User: The target is a peptidase inhibitor of family I36.

Target sequence: MSSWTKRAATTVSGMALVAGSLLAGAPSAQAAGACASDALCIYDGSSFTGKKISSRSTNSCFSTSSYDFDWIASYKNNLPVKAIVWVPHDKYPWFREARTFPAGGFSSRIGVDGLGGEYYDQVCMGNAKPWG

Starting minibinder: NNLKIFKEKLKEAFLEMVKEGYTVEETEEGLKPQATIIFQSLVPKHKDKEEMDITKLQKEEEKEKKVYQKELEKFKKENLPKVEELQQ

The predicted pose of the binder on its target:
């Protein structure tokens, strides 16, 4: 083992231990915002704040209205698949796609008021669609 | 009885779409959001926490939803052939 690798590892470990303290200190109540590396996380506050719903499902749908959740103001998509917010069409009697959250994507401010907040809106992961 | 309520409300939605003049294909697609709306009105809400991992709840909900999806398919087979007749 070379000395530079031990010194680099020791220095990085020391900084990592300090960084580990920062990771252990992640806010739990307001700005926690952490999202498991295999999950979709949606937040009803911008900048990953507020109520959080997370799911590891890659081929399923859910409605935010089941969970006392306002609307999607920010998201982190750590799934290997996309997620799509579906809403009833304004003019036609079927669902339309309102927003796509690409696999690995994130946004601290989606910029669409009320996204996914209606009683019947669906968030679908992978190739899932509202009722088929 | 939630299944009975689902059937009744689905029939009401179907007839409204027929009254509005939607084609068979449009009516078939329109039954999906109607079934979603009705199902969501019958599912218990989970008002527990600021943070929720819903992965397990989604699995359980998908099992329950399959019963209603089978009912929707039976409804489509029985009623979609009647659309044009009802619009005369």
């Amino acid at each position: 083992m070379s000395s530079w690798t031990k010194r680099a590892a020791t220095t990085v470990s020391g900084m990592a231990l300090v960084a580990g303290s920062l990771l252990a200190g992640a806010p739990s109540a307001q700005a926690a915002g952490a999202c498991a590396s295999d999950a979709l996380c949606i937040y009803d506050g911008s900048s990953f704040t507020g109520k959080k719903i997370s799911s590891r499902s890659t081929n399923s749908c859910f409605s935010t209205s089941s969970y006392d959740f306002d609307w999607i103001a920010s998201y982190k998509n750590n799934l290997p698949v996309k997620a799509i917010v579906w809403v009833p069409h304004d003019k036609y009697p079927w669902f339309r796609e309102a927003r796509t959250f690409p696999a690995g994507g994130f946004s601290s401010r989606i910029g669409v008021d009320g996204l996914g907040g209606e009683y019947y809106d669906q968030v679908c992961m992978g190739n899932a669609k509202p009722w088929g | 009885n939630n299944l009975k309520i689902f059937k009744e409300k689905l029939k009401e939605a179907f007839l409204e779409m027929v009254k509005e003049g939607y084609t068979v294909e449009e009516t078939e697609e329109g039954l999906k959001p109607q079934a979603t709306i009705i199902f969501q009105s019958l599912v218990p809400k989970h008002k527990d926490k600021e943070e929720m991992d819903i992965t397990k709840l989604q699995k359980e909900e998908e099992k329950e939803k399959k019963v209603y999806q089978k009912e929707l398919e039976k409804f489509k087979k029985e009623n979609l052939p009647k659309v044009e007749e009802l619009q005369q």

Advisor: All structures and changes in binding described here are predicted, not measured.

User: What is the expected effect of Lys9Glu/Phe39His/Asp48Leu on the binder?

Advisor: It is expected to enhance binding and becomes the baseline. Binder loop residue Asp48 has no stable contact, whereas Leu48 nestles against target Lys51, Ile53, Tyr67, Asp68 and Phe69, its backbone hydrogen-bonding to Lys51. Leucine plausibly suits this largely hydrophobic patch, though its effect is not isolated. His39 loses phenylalanine's contact with target Trp131, and position 9 stays off the interface.

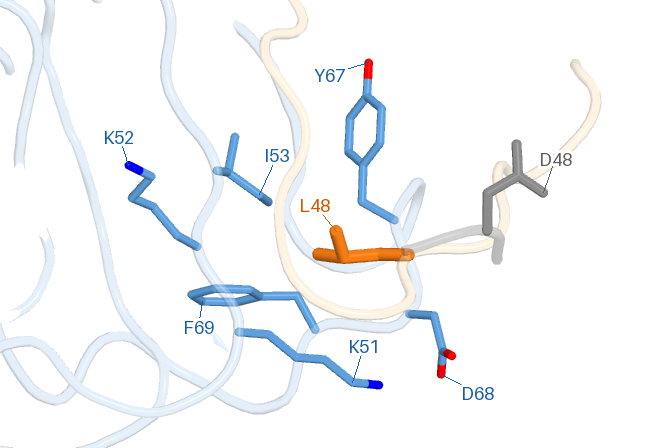
Asp48Leu beside target Lys51, Ile53, Tyr67 and Phe69, with the old side chain gray, the new one orange and target residues blue. Each close-up shows one of several predicted models, with close polar atoms joined by dashes; the text goes by what most predictions agree on, which may be fewer bonds.

User: After Glu26Arg/Glu29Asp/Lys32Arg/Met52Gly, does it bind more or less avidly?

Advisor: Far less avidly, the prediction suggests, with no reliable placement on the target. In the baseline's second helix, Glu26 and Glu29 touch target Trp94, and Lys32 touches target Trp131. Binder Met52 pairs its backbone with target Lys52 and Ser54, and flexible glycine may loosen that strand.

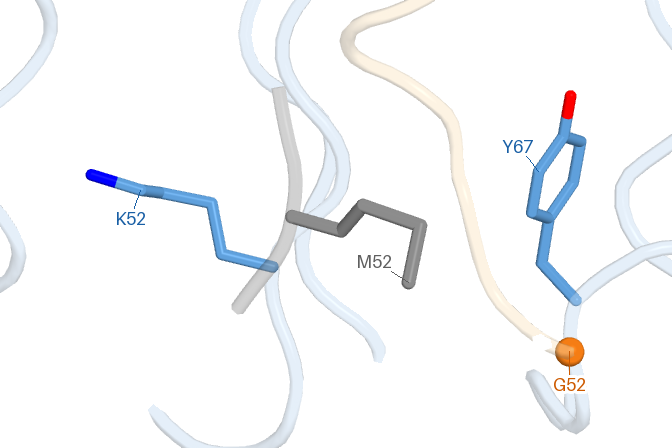
Met52Gly overlaid on the earlier pose, near target Lys52 and Tyr67.

User: Would Thr36Gln/Gln40Tyr/Leu48Asp disrupt binding?

Advisor: Yes, severe disruption is predicted, leaving the bound arrangement uncertain. The step removes the binder's new leucine along with Gln40, which hydrogen-bonds to target Ser63, Ser65, Gln122 and the Tyr119 backbone. Tyrosine may be too bulky there, and the longer Gln36 may miss threonine's bond to the target's Pro130 backbone.

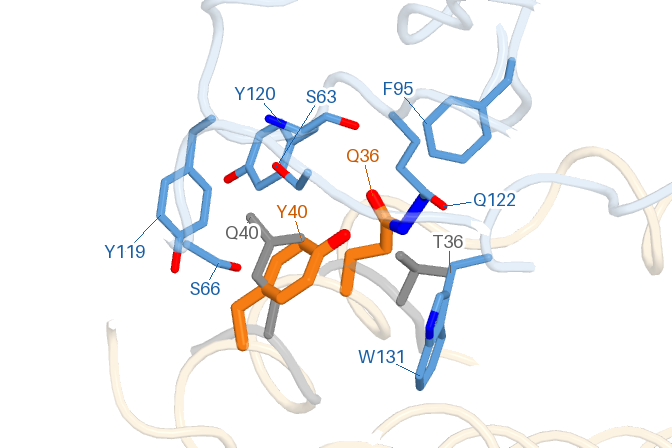
Gln40Tyr and Thr36Gln among target Ser63, Tyr119, Gln122 and Trp131.

User: Would ordering Tyr22Glu/Glu51Tyr/Asp53Asn give me a better binder?

Advisor: No, a much worse one is predicted, with no dependable binding geometry. The binder strand's Glu51 and Asp53 form salt bridges with target Lys52 and Arg56, which neutral replacements cannot keep. Binder loop position 22 also gives up the ring that rests on target Pro93.

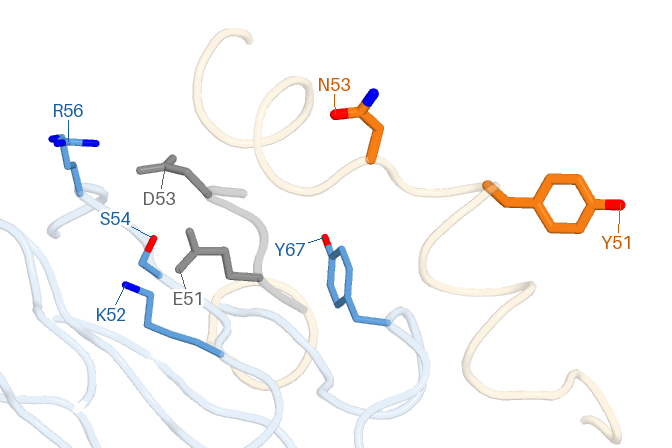
Glu51Tyr and Asp53Asn overlaid on the earlier pose, near target Lys52 and Arg56.

User: What should Glu50Leu/Thr55Gly/Gln58Asn do to binding?

Advisor: It is expected to diminish it greatly, and no convincing complex emerges. From the binder's third helix, Gln58 hydrogen-bonds to target Ser55, Ser57 and the Cys61 backbone, while Thr55 bonds to the target's Arg56 backbone. Asparagine may fall short, and glycine may weaken the helix. Binder Glu50 meets target Lys52 only through its backbone.

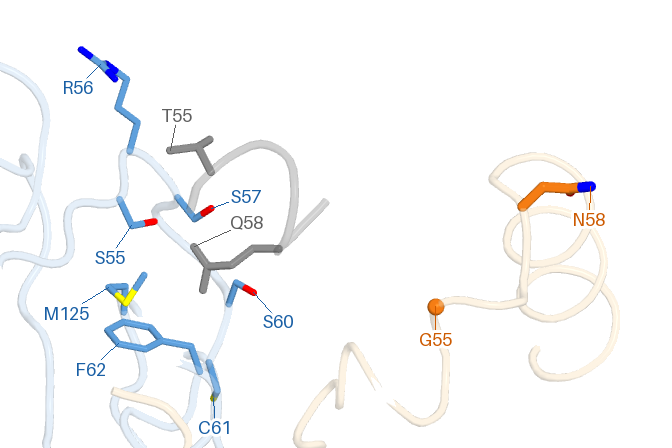
Gln58Asn and Thr55Gly overlaid on the earlier pose, near target Ser55, Arg56, Ser57 and Cys61.

User: Is binding more or less avid after Pro33Ser/Gln34Lys/Met52Glu?

Advisor: More avid, as modelled, so this becomes the baseline. In the binder's second helix, Ser33 keeps proline's packing against target Trp94 and Phe95 and adds a hydrogen bond to the Phe95 backbone, while Lys34 newly reaches target Pro93. Binder Glu52 loses methionine's contact with target Tyr67 but preserves the strand pairing, suggesting that the backbone matters more there.

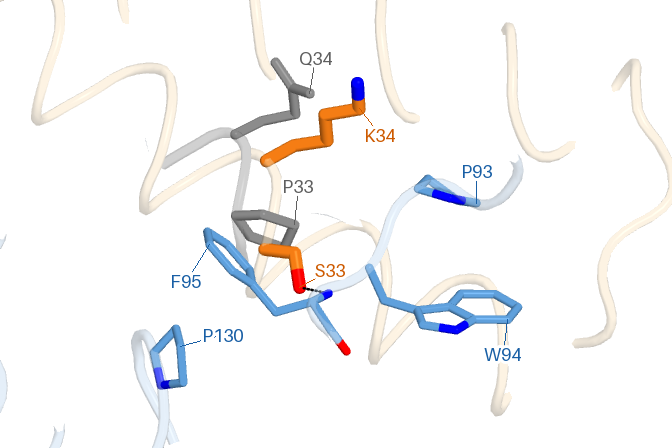
Pro33Ser and Gln34Lys beside target Pro93, Trp94 and Phe95.

User: Does Ser33Thr/Thr36His/Glu52Asp disrupt binding?

Advisor: Yes, predicted binding weakens. Binder Thr33 adds contact with target Pro93, and His36 hydrogen-bonds to target Trp131 and the Tyr120 backbone. However, binder Gln40 loses its bond to target Gln122, and Asp52 trades backbone pairing with target Lys52 for a salt bridge. The new contacts may not repay those losses.

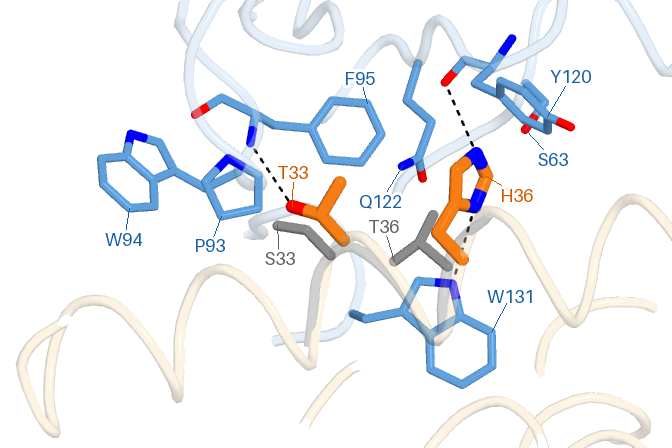
Thr36His and Ser33Thr among target Pro93, Phe95, Tyr120 and Trp131.

User: Would Gly30Arg/His39Lys/Leu57Tyr/Tyr68Met be a better binder to order?

Advisor: No, it is predicted to be far worse. Binder His39 and Tyr68 both lie against target Trp131, but Lys39 only grazes it and Met68 lets go. Arg30 adds bulk against target Trp94, possibly explaining why binder Met17 and Tyr22 lose target Pro93. Binder position 57 touches target Tyr67 either way.

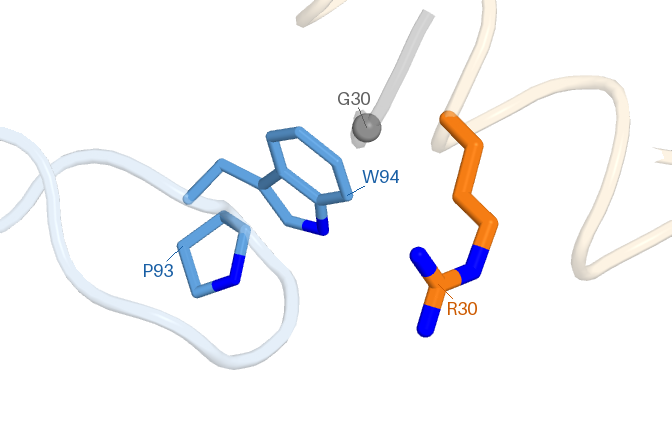
Gly30Arg beside target Pro93 and Trp94.

User: What effect is expected from Gln40Trp/Glu52Asp/Gln58Ser?

Advisor: Sharply diminished binding is expected, with no trustworthy pose. Both binder glutamines hydrogen-bond to target serines. Tryptophan probably crowds one site and serine may not span the other, while aspartate is generally a poor strand former.

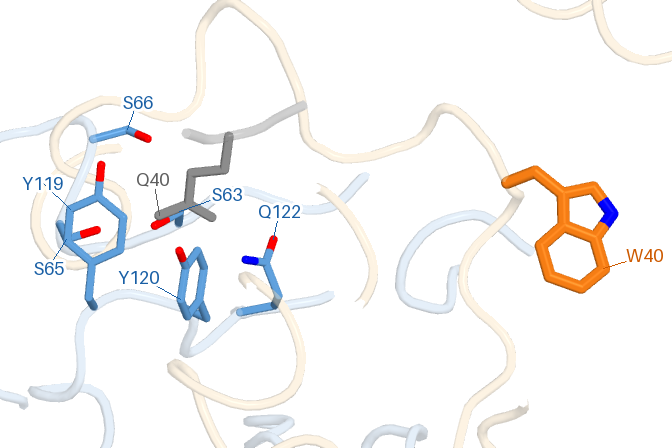
Gln40Trp overlaid on the earlier pose, near target Ser63, Ser65, Tyr119 and Gln122.

User: With Glu26Met/Glu29Tyr/Ala35Lys, does it bind more or less avidly?

Advisor: Much less avidly in the prediction, which cannot settle where the binder sits. The binder's glutamates lie against target Trp94, and its Ala35 against target Trp131. Larger side chains at 29 and 35 may keep the helix from seating, but no single change is isolated.

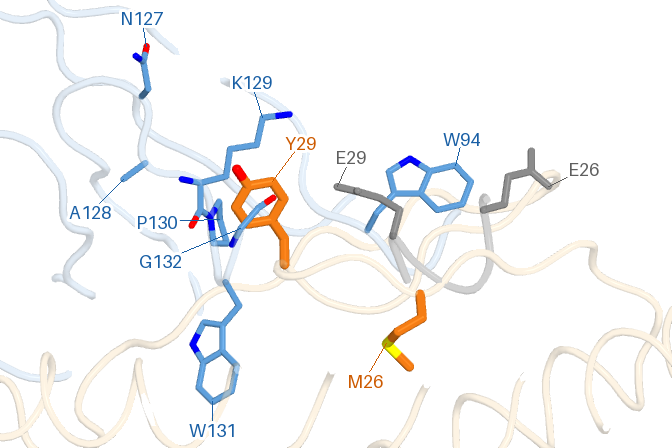
Glu29Tyr and Glu26Met overlaid on the earlier pose, near target Trp94, Pro130 and Trp131.

User: Would Glu26Gln/Ile37Val/Glu52Gln disrupt binding?

Advisor: No, predicted binding looks about the same, and the baseline stays. Both glutamines keep the glutamates' contacts, so those charges seem dispensable. The binder's smaller Val37 keeps target Tyr120, loses Phe95 and meets Trp4 and Thr5 near the target's N-terminus, with no evident net benefit.

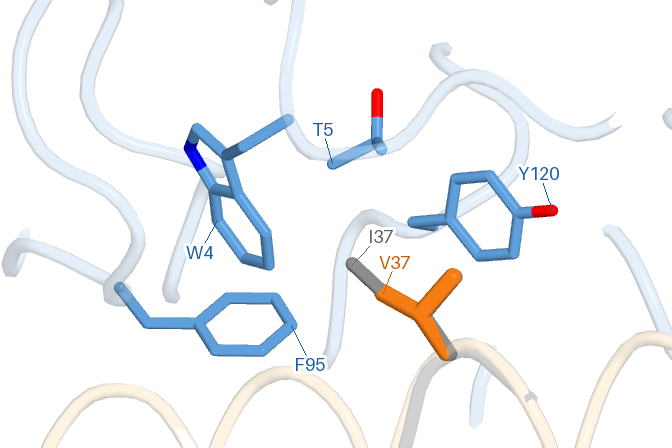
Ile37Val with the old binder overlaid on the new pose, near target Trp4, Thr5, Phe95 and Tyr120.

User: Would ordering Ser33Thr/Leu48Gln/Glu50Asp/Ile54Ala improve on the baseline?

Advisor: No, it gives a worse predicted binder. Binder Gln48 loses leucine's packing with target Lys51 and Ile53. Ala54 keeps its backbone bond but no longer reaches target Ile53, Ser55 or Phe62, so reduced hydrophobic contact is a likely cause. Binder Thr33 adds target Pro93, while position 50 loses only a marginal contact.

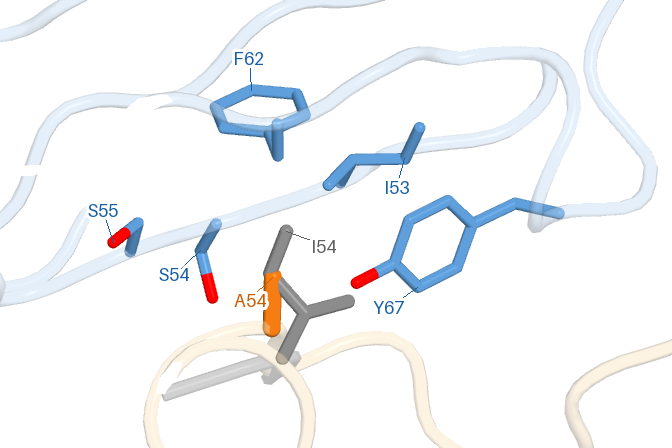
Ile54Ala beside target Ile53, Ser54, Phe62 and Tyr67.

User: How is Lys7Arg/Leu42Phe/Lys49Tyr/Lys76Leu expected to affect binding?

Advisor: It is expected to enhance binding and becomes the baseline. None of the old residues steadily contacts the target, and of the new ones only Tyr49, in the binder's loop, brushes target Lys51. Elsewhere, binder Gln58 regains its bond to the target's Cys61 backbone, while Ser33 loses its bond to target Phe95. The contacts do not explain the gain.

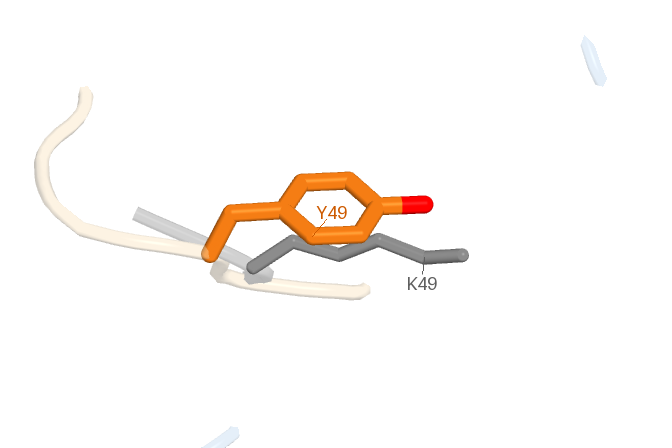
Lys49Tyr with the old binder overlaid on the new pose and no target residue close enough to draw.

User: Would Thr36Ile/Ser41Phe/Glu51Tyr disrupt binding?

Advisor: Yes, modelled binding is weaker. Binder Ile36 still packs against the target but lacks the hydroxyl that bonds to the backbone of target Pro130 and Trp131. Binder Tyr51 forfeits the salt bridge to target Lys52, and Phe41 loses serine's glancing contact with target Tyr119. The polar losses plausibly account for the decline.

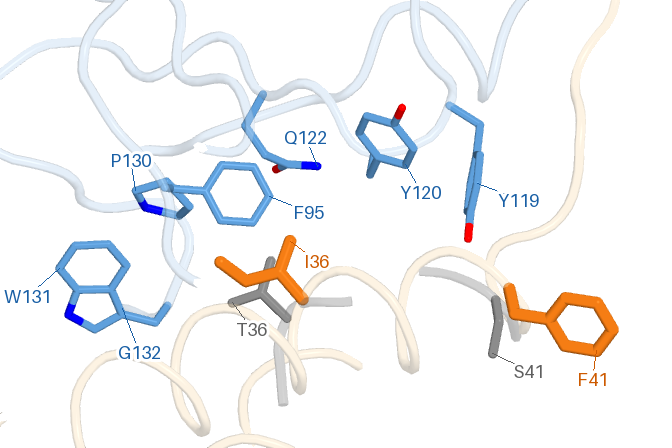
Thr36Ile and Ser41Phe with target Phe95, Tyr119, Pro130 and Trp131.

User: Would I get a better binder with Ser33Leu/Lys47Leu/Tyr49Ile/Glu51Lys?

Advisor: No, a far worse one is predicted, without a credible docked position. Binder Lys51 would put a positive charge beside target Lys52, and Leu33 may crowd target Trp94 and Phe95, where serine fits. Binder loop positions 47 and 49 have little contact to lose.

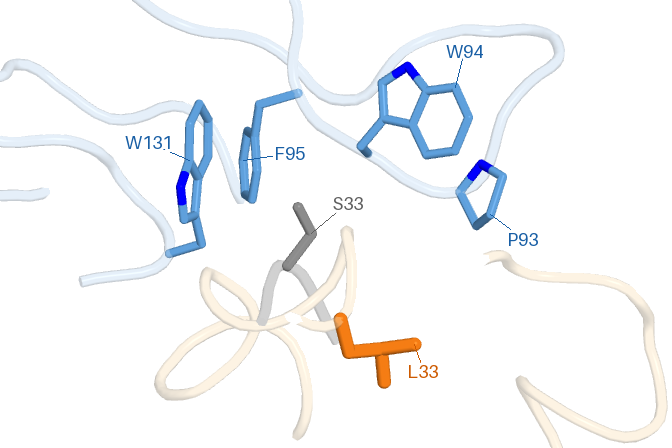
Ser33Leu overlaid on the earlier pose, near target Trp94 and Phe95.

User: What is the expected effect of Met17Ala/Gln40Thr/Ile54Ala?

Advisor: Binding is expected to fall steeply. Each side chain shrinks, apparently losing reach. Binder Thr40 keeps the hydrogen bond to target Gln122 but loses those to Ser63, Ser65 and Tyr119. Binder Ala17 leaves target Pro93, and Ala54 leaves target Ile53 and Phe62.

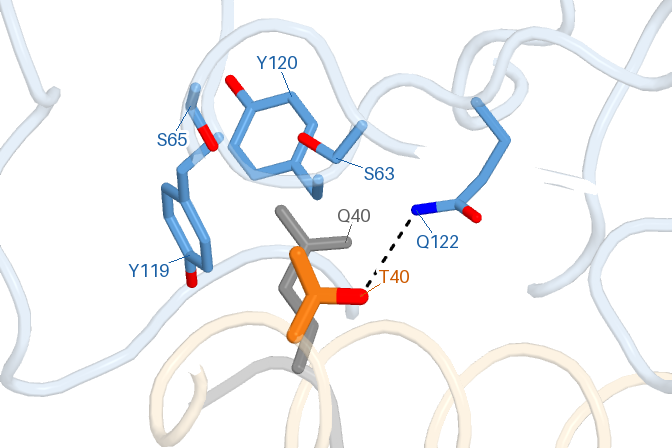
Gln40Thr among target Ser63, Ser65, Tyr119 and Gln122.

User: Which design is best overall, and what does this target want?

Advisor: The best combines Lys9Glu/Phe39His/Asp48Leu, Pro33Ser/Gln34Lys/Met52Glu and Lys7Arg/Leu42Phe/Lys49Tyr/Lys76Leu, and is predicted to bind far better than the start.

Its sequence: NNLKIFREELKEAFLEMVKEGYTVEETEEGLKSKATIIHQSFVPKHKLYEEEDITKLQKEEEKEKKVYQKELEKFLKENLPKVEELQQ

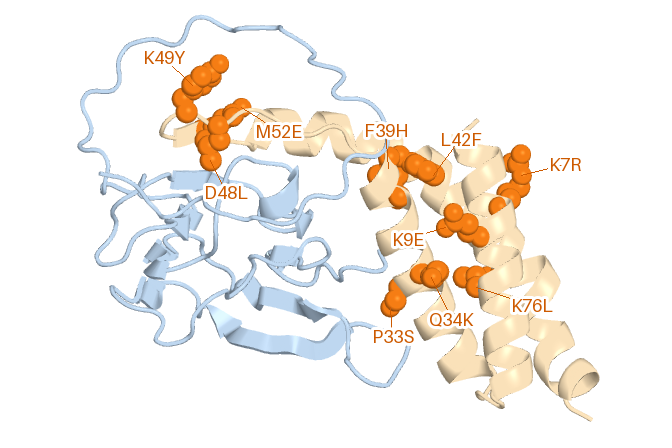
The final complex, with the target pale blue, the binder pale orange and side chains differing from the start as orange spheres.

Every step bundles changes, so individual preferences are inferences. The predictions favor hydrophobic binder residues Leu48 and Ile54 against the target patch around Ile53 and Tyr67. Between them, they favor a strand paired through binder position 52, with acidic residues at 51 and 53 facing target Lys52 and Arg56.

On the binder's helices, they favor glutamines at 40 and 58 to reach the target's serines, threonine at 36 to bond to its backbone, and compact residues at 30, 33 and 35 beside target Trp94, Phe95 and Trp131. They argue against crowding those close fits, resizing the glutamines, trimming the hydrophobic anchors, removing the salt bridges or putting glycine or aspartate at binder position 52.